# Charge and Shape at an Acidic Helix: An Antibody Fv Against an IS200-like Transposase

The chemical problem at this site is a mixed surface. A target helix presents acidic side chains, and the loop that follows it alternates between greasy and acidic residues, with a few basic residues close by. A binder must answer the charges while fitting side chains against the hydrophobic patches.

The target is the transposase IS200-like domain-containing protein from Katanobacteria, and the binder is an antibody Fv made of a heavy (VH) and a light (VL) variable domain. All structures and outcomes here were computed, not measured, so whether any design really binds is unknown.

Target sequence: MPTKNKQKILVEGGVYHAFNRGYNKKKVFRSMEDFYTFRYLLRKYLEPGFKIKRKIFISGVEFVDFVTPSYLYEEVEVFAYCLMPNHFHLLIKQKTKKGMSKLMNRVLASYSRYFSQKYNIVGSAWQGTYKAVKIESEKQFTRVFAYIHENPAELGVDIDEYMFSSSKLYSKGVTWDDKWIKRVAL

Starting design, VH and VL: VH: QVQLQQPGAELVRPGASVKLSCKASGYTFTDYRMNWFKQRPDQGLEWIGRIAPFDGDTHYNQKFKDKAILTVDRSSSTAYMQLSSLTSEDSAVYYCTRQGGGSSRGHSLDYWGQGTSVTVSS VL: DVVMTQTPLSLPVSLGDQASISCRSSQTLVAGGVPVLLHWYLQKPGQSPKLLIYKNSNRFSGVPDRFSGSGSGTDFTLKISRVEAEDLGVYFCSQLYLYHYTFGGGTKLEIK

The two are predicted to dock like this:
Amino acid sequence: MPTKNKQKILVEGGVYHAFNRGYNKKKVFRSMEDFYTFRYLLRKYLEPGFKIKRKIFISGVEFVDFVTPSYLYEEVEVFAYCLMPNHFHLLIKQKTKKGMSKLMNRVLASYSRYFSQKYNIVGSAWQGTYKAVKIESEKQFTRVFAYIHENPAELGVDIDEYMFSSSKLYSKGVTWDDKWIKRVAL
Amino acid sequence: QVQLQQPGAELVRPGASVKLSCKASGYTFTDYRMNWFKQRPDQGLEWIGRIAPFDGDTHYNQKFKDKAILTVDRSSSTAYMQLSSLTSEDSAVYYCTRQGGGSSRGHSLDYWGQGTSVTVSS
Amino acid sequence: DVVMTQTPLSLPVSLGDQASISCRSSQTLVAGGVPVLLHWYLQKPGQSPKLLIYKNSNRFSGVPDRFSGSGSGTDFTLKISRVEAEDLGVYFCSQLYLYHYTFGGGTKLEIK
């Protein structure tokens, strides 16, 4: 479905199909931990009330500390997502002119550092900068929404059970790591 | 009713190329991916690749990456597969088949063409 | 590479018999935390394959209820409760995994 990103027209209130793939078409999600890490990064910035849990040591005694992330949920909303082994898709609205850019830069850079360290890779995990296609109509929105959720079927799985997309939330109403998603009525 | 129409036979010379057609009707062509298979009696059904007609996106079996090129003509609702540098190993029946919807069909191959019998003969 | 092994290779039956066809994949296929689905096809003599069962156990349109599919993991079974003449042909199991379709070698259902 998505065309080449010929134009990235970033406007306040715009809705976009945002996506990227691994460098040289390689997998960017190679283990369950990799999928969880990318989703955690999205959740970190988009879930109201999310806290970063960390362990600290004071005089040899372990304590648990909680850190508030620099949230972006007032600047950007994600309506749908899918993480595929070699690429990802987001259906996203930026409420501020730079909201999507901020989210994508933080998430993709952090993930790329994680990935490069884990797999001992020089350079970026990603093929260039992310792509974004502006959604211009309700009909286009519906088509992109369906396209994003249908992607895991090419992996041979029931898309309504796939763990790394928003399909299950919309089809079955099951809540798991979905508090960071702004649910839309269709 | 969903139909995928393929020519029945093609006779070609070694070293030549052939372009096989698959004309779709009875559904919205751009909504479903099209897959191609090779069938020989001694080797069963072998997946060649698939194309998404909406944007032309393709995935190939590595075995066929240098043999087959998949294309579509959206205006005529027709999928094509070009086979190049033909040898006797390419003699087979070639099927196009529609990739069913993900949610509804789990991407099962829900409708098949009747197949094109390609014979490579000097 | 995933190999799908069907047994038996040939299944002679009398009309009215129950038939059972087994499909085994060389490994359990999982993607995104969930098992990969399996589909069944019937190829009658001189015809193209036709979808019979999709998503492990769902009958395709027009498929009689004497056909049933079951199984999970590496082991899947297609059952025909009472074989009729129009059921004769070659049965294939298939999975889509990481963009690649793999078919079993087939089981020929034939009259004794």
């Amino acid at each position: 479905m998505p065309t080449k990103n010929k134009q990235k027209i970033l406007v306040e209130g715009g809705v976009y199909h945002a996506f990227n793939r691994g460098y040289n078409k390689k997998k960017v999600f190679r283990s369950m931990e990799d999928f969880y890490t990318f989703r955690y990064l999205l959740r970190k910035y988009l879930e109201p009330g999310f806290k970063i849990k960390r362990k600290i040591f004071i005089s040899g005694v372990e304590f648990v500390d909680f850190v508030t992330p620099s949230y972006l949920y007032e600047e950007v909303e994600v309506f749908a997502y899918c993480l595929m082994p070699n690429h990802f898709h987001l259906l996203i609205k930026q409420k501020t002119k730079k909201g999507m850019s901020k989210l994508m830069n933080r998430v993709l850079a952090s993930y790329s550092r994680y990935f490069s360290q884990k797999y001992n890779i020089v350079g970026s995990a990603w093929q260039g900068t992310y792509k974004a296609v502006k959604i211009e109509s309700e009909k286009q929105f519906t088509r992109v929404f369906a396209y994003i959720h249908e992607n895991p079927a090419e992996l041979g799985v029931d898309i309504d059970e796939y763990m790394f997309s928003s399909s299950k939330l919309y089809s079955k109403g099951v809540t798991w790591d979905d508090k960071w998603i702004k649910r839309v009525a269709l | 009713q969903v139909q995928l129409q393929q020519p029945g036979a093609e006779l070609v010379r070694p070293g030549a190329s052939v372009k096989l057609s698959c004309k779709a009707s009875g559904y919205t062509f751009t909504d479903y991916r099209m897959n191609w298979f090779k069938q020989r009696p001694d080797q069963g059904l072998e997946w060649i690749g698939r194309i998404a007609p909406f944007d032309g996106d393709t995935h190939y079996n590595q075995k066929f990456k240098d043999k087959a090129i998949l294309t579509v003509d959206r205006s005529s609702s027709t999928a094509y597969m070009q086979l190049s540098s033909l040898t006797s190993e390419d003699s087979a029946v070639y099927y196009c088949t529609r990739q069913g919807g993900g949610s509804s069909r789990g991407h099962s191959l829900d409708y098949w063409g009747q197949g094109t019998s390609v014979t490579v003969s000097s | 590479d995933v190999v799908m092994t069907q047994t038996p290779l040939s299944l002679p039956v009398s009309l009215g018999d129950q038939a059972s066809i087994s499909c085994r994949s060389s490994q359990t296929l999982v993607a995104g935390g969930v098992p990969v689905l399996l589909h069944w096809y019937l190829q009658k003599p001189g015809q193209s394959p036709k979808l019979l069962i999709y998503k492990n156990s769902n009958r395709f349109s027009g498929v009689p209820d004497r056909f049933s599919g079951s199984g999970s993991g590496t082991d899947f079974t297609l059952k025909i409760s009472r074989v009729e003449a129009e059921d004769l042909g070659v049965y294939f199991c298939s999975q889509l995994y990481l963009y690649h379709y793999t078919f079993g070698g087939g089981t020929k259902l034939e009259i004794k």

Residues are numbered sequentially along each chain, not by an antibody scheme. Binder residues carry the prefix VH or VL; the others named belong to the target unless stated.

In the starting model, VH Arg33 and VH Arg50 formed salt bridges with Glu154 on the target helix, and the backbones of VH Gly102 and VH Ser103 hydrogen-bonded to Glu150. VL lay along the loop from Gly156 to Met163, with backbone pairing at Gly156 and Met163 and hydrophobic side chains between. This was the first template; each step tried one or two swaps on the template of the moment.

## Step 1: VL G33S

VL Gly33 sits in CDR-L1, where it made only light contact with Met32 and Met163. The swap added a small polar side chain. The result was a much poorer predicted binder, and the template stayed as it was. The variant's placement was too uncertain for new contacts to be read. One possible reason is size: even a small side chain may be unwelcome where glycine has none.

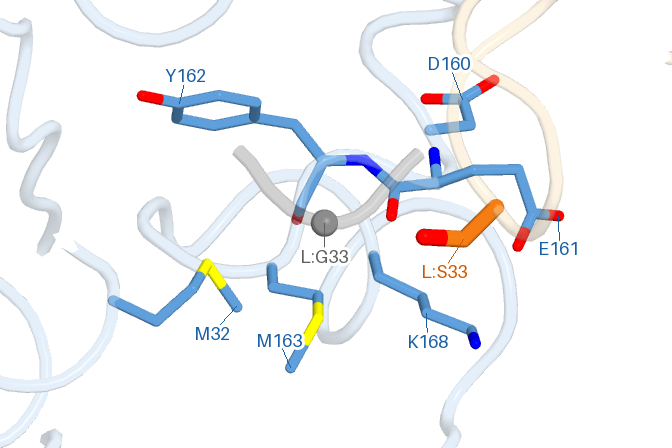
Close-up of VL G33S laid onto the earlier design's pose, with the old side chain gray, the new one orange and target residues Met32, Asp160, Glu161, Tyr162, Met163 and Lys168 blue. In every panel, a dashed line is a polar contact in that particular model; the text goes by what most predictions agree on, which may be fewer bonds.

## Step 2: VL V36G

VL Val36, also in CDR-L1, packed against Gly156. Glycine removed that side chain entirely. This variant was a poorer predicted binder than the template, which was kept. No reliable new contacts emerged, but the loss of valine's hydrophobic surface probably contributed.

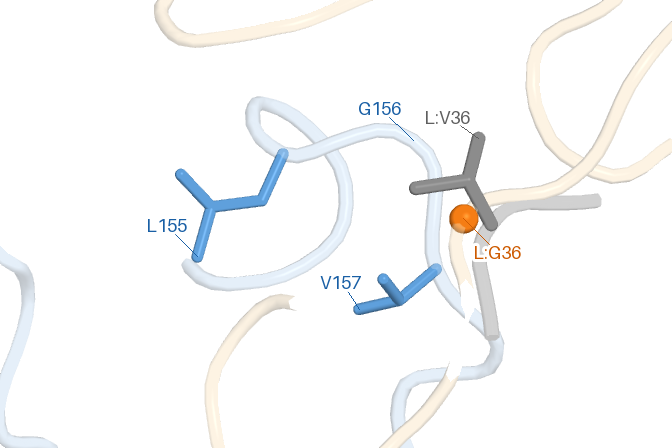
Close-up of VL V36G, with target residues Leu155, Gly156 and Val157.

## Step 3: VL G33I

Here VL Gly33, lightly touching Met32 and Met163, became a bulky, greasy isoleucine. Prediction again gave a much poorer binder, and the swap was dropped. Its pose could not be trusted in detail. Since polar serine and hydrophobic isoleucine both fared badly here, added bulk is a likelier common cause than polarity.

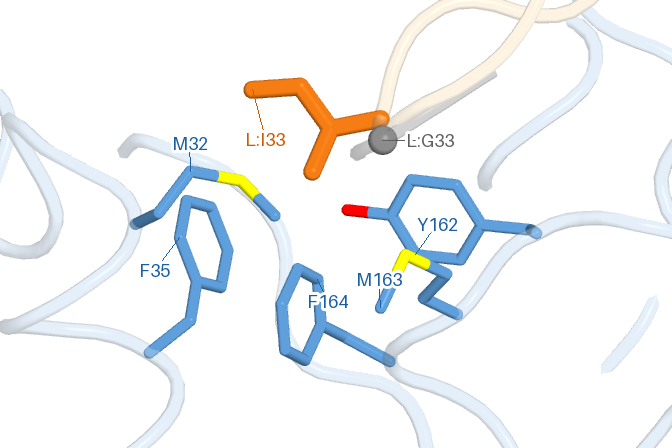
Close-up of VL G33I laid onto the earlier design's pose, with target residues Met32, Phe35, Tyr162, Met163 and Phe164.

## Step 4: VH F54I + VL V36N

Two swaps came together. VH Phe54 in CDR-H2 had no lasting target contact, while VL Val36 packed on Gly156. The pair made a much poorer predicted binder, leaving the template unchanged. The model did not settle on a dependable interface. Asparagine's polarity may suit the valine site badly, but the two effects cannot be separated.

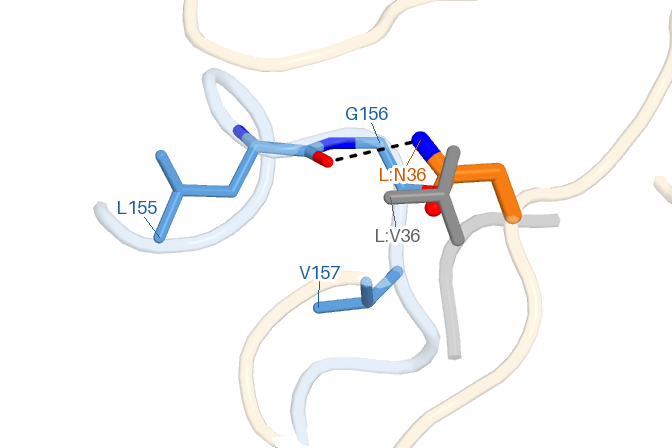
Close-up of VL V36N, with target residues Leu155, Gly156 and Val157.

## Step 5: VL V34Y + VL L98R

VL Val34 in CDR-L1 packed on Val157, Glu161 and Tyr162. VL Leu98 in CDR-L3 lightly touched Lys27, Pro85, Glu154 and Leu155. With tyrosine and arginine in their places, the design was a much poorer predicted binder and was not carried forward. Its new contacts remained unresolved. Arginine's positive charge near Lys27 may have been unfavorable, though the larger tyrosine could equally have been at fault.

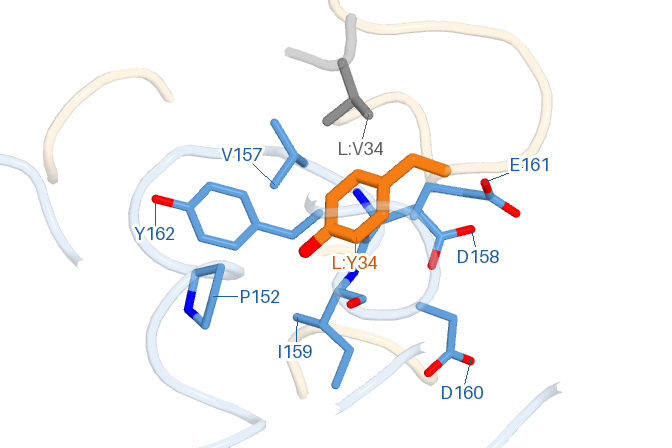
Close-up of VL V34Y laid onto the earlier design's pose, with target residues Pro152, Val157, Asp158, Ile159, Asp160, Glu161 and Tyr162.

## Step 6: VL Y99R

VL Tyr99 in CDR-L3 packed on Glu154 and Leu155, and its backbone paired with that of Glu154. Arginine offered a positive charge in place of the aromatic ring. Compared with the template, it was a poorer predicted binder, so tyrosine stayed. No firm contacts could be assigned to the arginine; loss of the aromatic packing surface is a plausible cause.

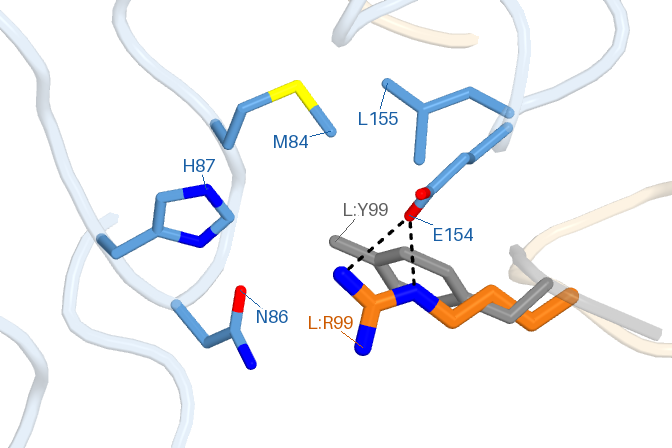
Close-up of VL Y99R, with target residues Met84, Asn86, His87, Glu154 and Leu155.

## Step 7: VH Q99R

VH Gln99, in CDR-H3, only brushed Glu154. The swap replaced its neutral side chain with a longer, positively charged one. This gave a much better predicted binder, which became the new template. VH Arg99 packed on Glu154 and formed a salt bridge with it, and the VH His107 side chain gained a hydrogen bond to the backbone of Val157. The backbone hydrogen bonds from VH Gly102 and VH Ser103 to Glu150 were lost, as was VH His107's packing on Glu154. The new pairing of opposite charges probably outweighed these losses.

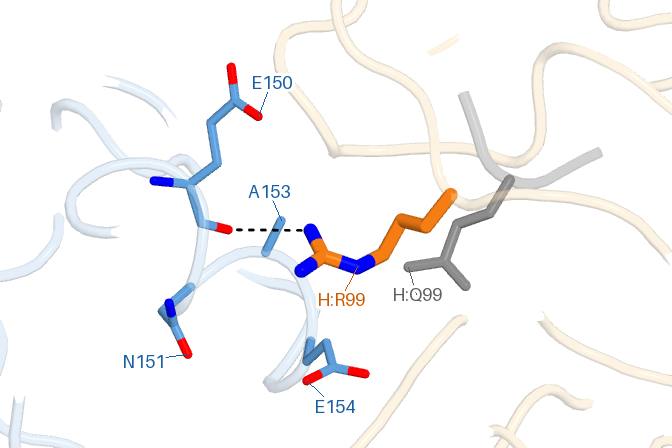
Close-up of VH Q99R, with target residues Glu150, Asn151, Ala153 and Glu154.

## Step 8: VH S103D + VL L98Y

On the new template, VH Ser103 in CDR-H3 no longer had a steady target contact, and VL Leu98 lightly touched Glu154 and Leu155. Together, the two swaps made a better predicted binder, and both were carried forward. VH Asp103 still made no steady contact. VL Tyr98 packed on Pro85 and Leu155, and its backbone paired with that of Leu155. Tyrosine's larger aromatic surface may explain the gain, although the aspartate's share is unknown.

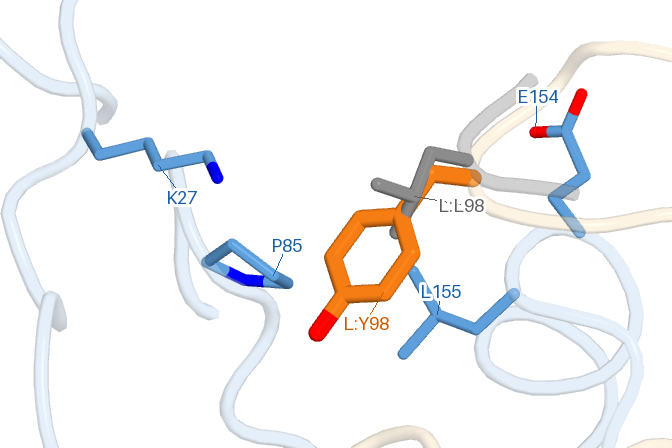
Close-up of VL L98Y, with target residues Lys27, Pro85, Glu154 and Leu155.

## Step 9: VH R99Q

This swap returned VH Arg99, which packed on and formed a salt bridge with Glu154, to glutamine. The outcome was a much poorer predicted binder, and arginine was retained. The interface could no longer be placed with confidence. Glutamine carries no charge to pair with Glu154, which probably explains the drop.

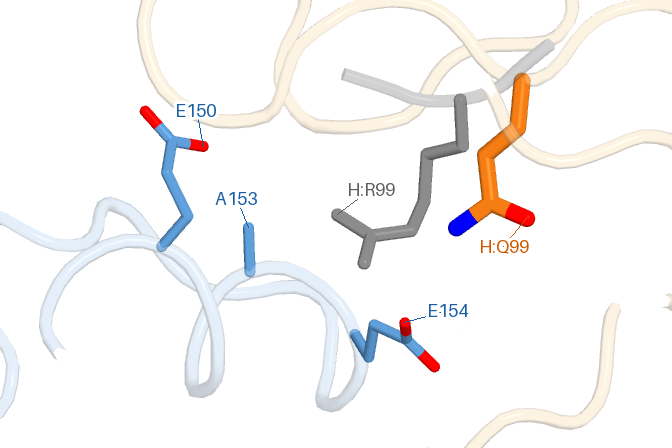
Close-up of VH R99Q, with target residues Glu150, Ala153 and Glu154.

## Step 10: VH G106T + VL Y99R

VH Gly106 in CDR-H3 lightly touched Glu150 and Ala153; VL Tyr99 packed on Glu154 and paired with it through the backbone. The combination was a poorer predicted binder, so neither swap was kept. VL Arg99 preserved both of those contacts and added a salt bridge with Glu154, while VH Thr106 had no steady contact. VH Ser104 gained a hydrogen bond to Glu150, and VH His107 packed on Gly156 and hydrogen-bonded to its backbone. Against that, VH Asp31 lost its salt bridge with Arg143, and VH Arg33 lost its packing on Tyr147 and Glu154. Those losses may have mattered more, but the contacts do not settle it.

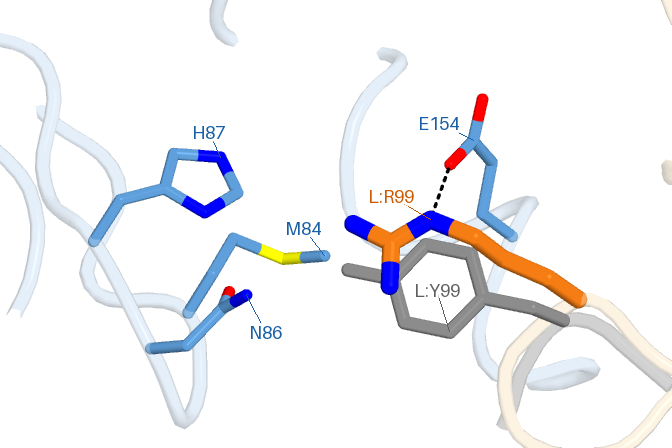
Close-up of VL Y99R, with target residues Met84, Asn86, His87 and Glu154.

## Step 11: VH R33Y + VH F54S

VH Arg33 in CDR-H1 packed on Tyr147 and Glu154, hydrogen-bonded to Asn151 and formed a salt bridge with Glu154. VH Phe54 lightly touched Tyr147. Swapping both produced a much poorer predicted binder, and the template stood. Nothing dependable could be said of the new contacts. Losing arginine's positive charge beside Glu154 is a likely contributor, but the serine swap was not tested apart from it.

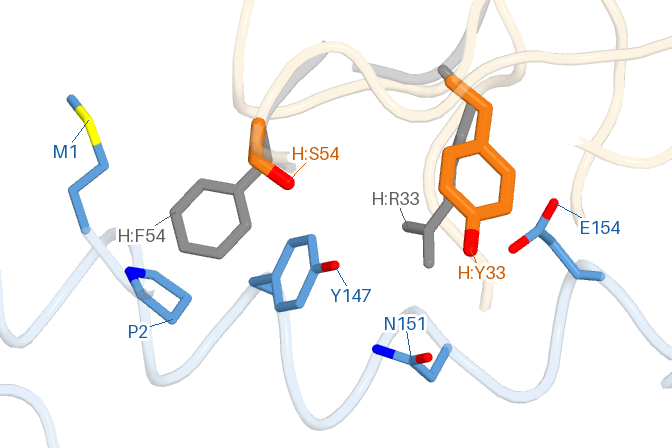
Close-up of VH R33Y + VH F54S laid onto the earlier design's pose, with target residues Met1, Pro2, Tyr147, Asn151 and Glu154.

## Step 12: VL A31V + VL Y98L

VL Ala31 in CDR-L1 lightly touched Leu155 and Val157, and VL Tyr98 packed on Pro85 and Leu155 with backbone pairing to Leu155. Valine and leucine in these places gave a poorer predicted binder; the template was unchanged. VL Val31 now packed on Leu155, but VL Leu98 kept only loose contacts. VH His107 gained contacts with Gly156 and Val157, whereas VH Asp57 lost a salt bridge with Lys25 and VH Arg105 lost its packing on Ile159 and salt bridge with Asp160. The smaller side chain at VL 98 may have cost packing, though the paired swap leaves this open.

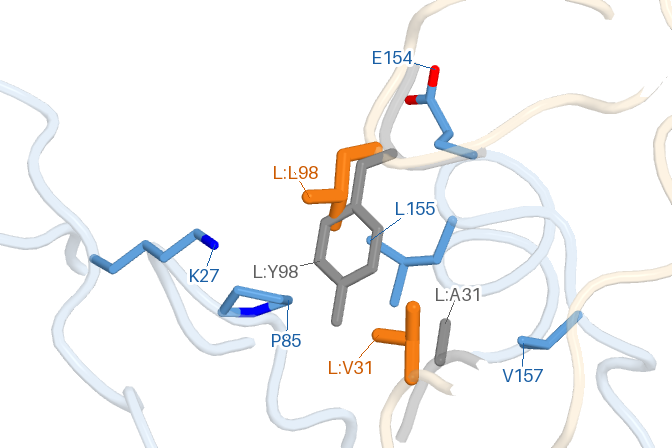
Close-up of VL A31V + VL Y98L, with target residues Lys27, Pro85, Glu154, Leu155 and Val157.

## Step 13: VH R50D

VH Arg50 in CDR-H2 formed a salt bridge with Glu154. Aspartate reversed its charge. That made a much poorer predicted binder, and arginine was kept. The binder shifted in the model, VH Asp50 found no steady contact, and VH Asp31 and VH Arg33 lost contacts with Arg143, Tyr147 and Glu154. Repulsion between like charges is the probable reason.

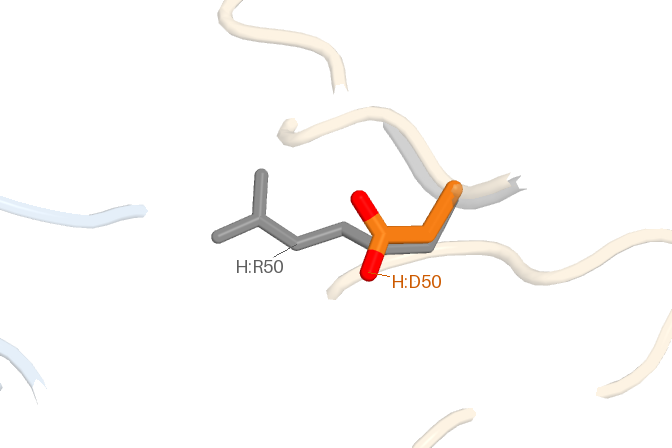
Close-up of VH R50D, with the old binder laid onto the new pose and no target residue close enough to be drawn.

## Step 14: VL V36I + VL Y99P

VL Val36 packed on Gly156, while VL Tyr99 packed on Glu154 and paired with its backbone. Isoleucine and proline together yielded a much poorer predicted binder, and both were discarded. No trustworthy interface was recovered. Proline lacks tyrosine's aromatic ring, which may have hurt, but isoleucine's part cannot be isolated.

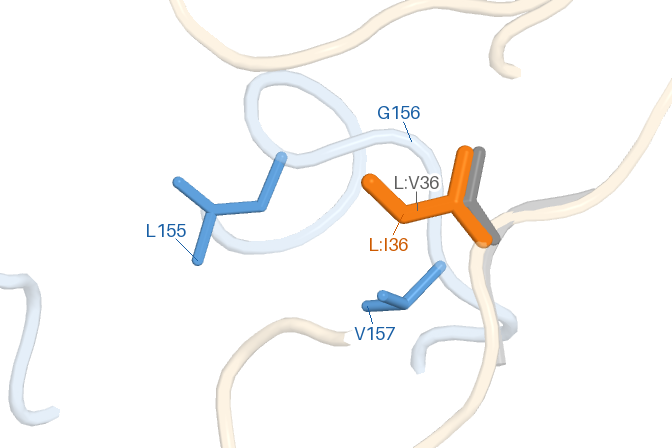
Close-up of VL V36I, with target residues Leu155, Gly156 and Val157.

## Step 15: VH H107T + VL Y98E

VH His107 in CDR-H3 packed on Ala153, Asp158 and Ile159, and its side chain hydrogen-bonded to the backbones of Val157 and Ile159. VL Tyr98 packed on Pro85 and Leu155 and paired with the backbone of Leu155. Replacing them with threonine and glutamate gave a better predicted binder, and both swaps entered the template. VH Thr107 packed on Ala153 and Gly156. VL Glu98 formed a salt bridge with Lys27, packed on Leu155 and paired with the backbone of Glu154. VH Phe54 now packed on Arg143, though VH Asp31 lost its salt bridge there and VH Arg33 lost packing on Tyr147 and Glu154. The opposite charges of VL Glu98 and Lys27 plausibly helped; threonine's share is unresolved.

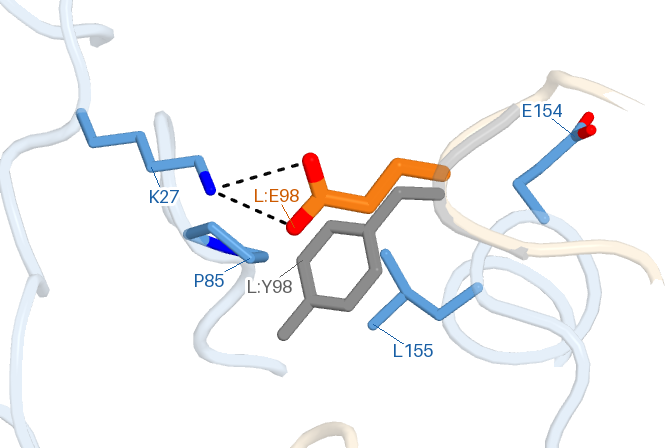
Close-up of VL Y98E, with target residues Lys27, Pro85, Glu154 and Leu155.

## The best design

The design from Step 15 was the overall best, and a much better predicted binder than the start. It differed by VH Q99R, S103D and H107T, and VL L98E.

Final design, VH and VL: VH: QVQLQQPGAELVRPGASVKLSCKASGYTFTDYRMNWFKQRPDQGLEWIGRIAPFDGDTHYNQKFKDKAILTVDRSSSTAYMQLSSLTSEDSAVYYCTRRGGGDSRGTSLDYWGQGTSVTVSS VL: DVVMTQTPLSLPVSLGDQASISCRSSQTLVAGGVPVLLHWYLQKPGQSPKLLIYKNSNRFSGVPDRFSGSGSGTDFTLKISRVEAEDLGVYFCSQLYEYHYTFGGGTKLEIK

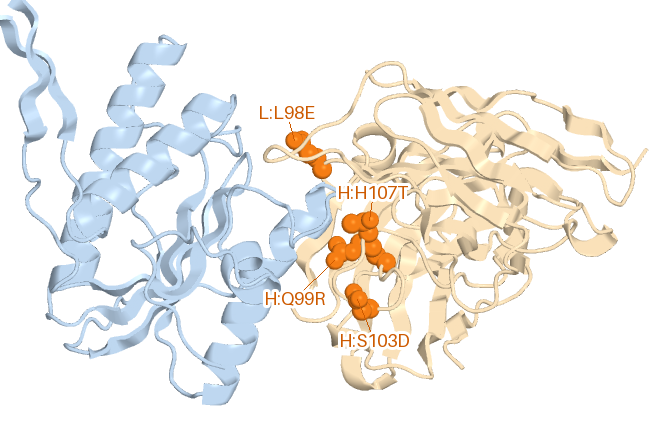
The whole final complex, with the target pale blue, the binder pale orange and the side chains that differ from the start shown as orange spheres.

## What this target wants from a binder

The predictions favor positive charge from VH against the acidic helix. In the final model, VH Arg33, Arg50 and Arg99 all formed salt bridges with Glu154, and VH Arg33 also reached Glu150. The case is firmest at VH 99, where arginine helped and its removal hurt, and at VH 50, where aspartate alone was costly. At VH 33, arginine looks valuable, but its only replacement came with another swap.

More arginine was not always better. At VL 99 it was predicted to be poorer alone, and poorer again beside a second swap even with a salt bridge to Glu154. The predictions favor keeping tyrosine there.

Against the loop, they favor glycine at VL 33, where both larger side chains failed, and valine at VL 36, where glycine alone was worse; asparagine and isoleucine there were tested only in losing pairs. VL Val34 also packed well in the final model, but its tyrosine swap was never isolated.

At VL 98, near Lys27 and Leu155, glutamate appeared in the best design, tyrosine in an earlier improvement and arginine in a losing pair. This suggests avoiding positive charge beside Lys27, with the caution that every swap there had a partner. The benefits of VH Asp103 and VH Thr107 are likewise unproven individually.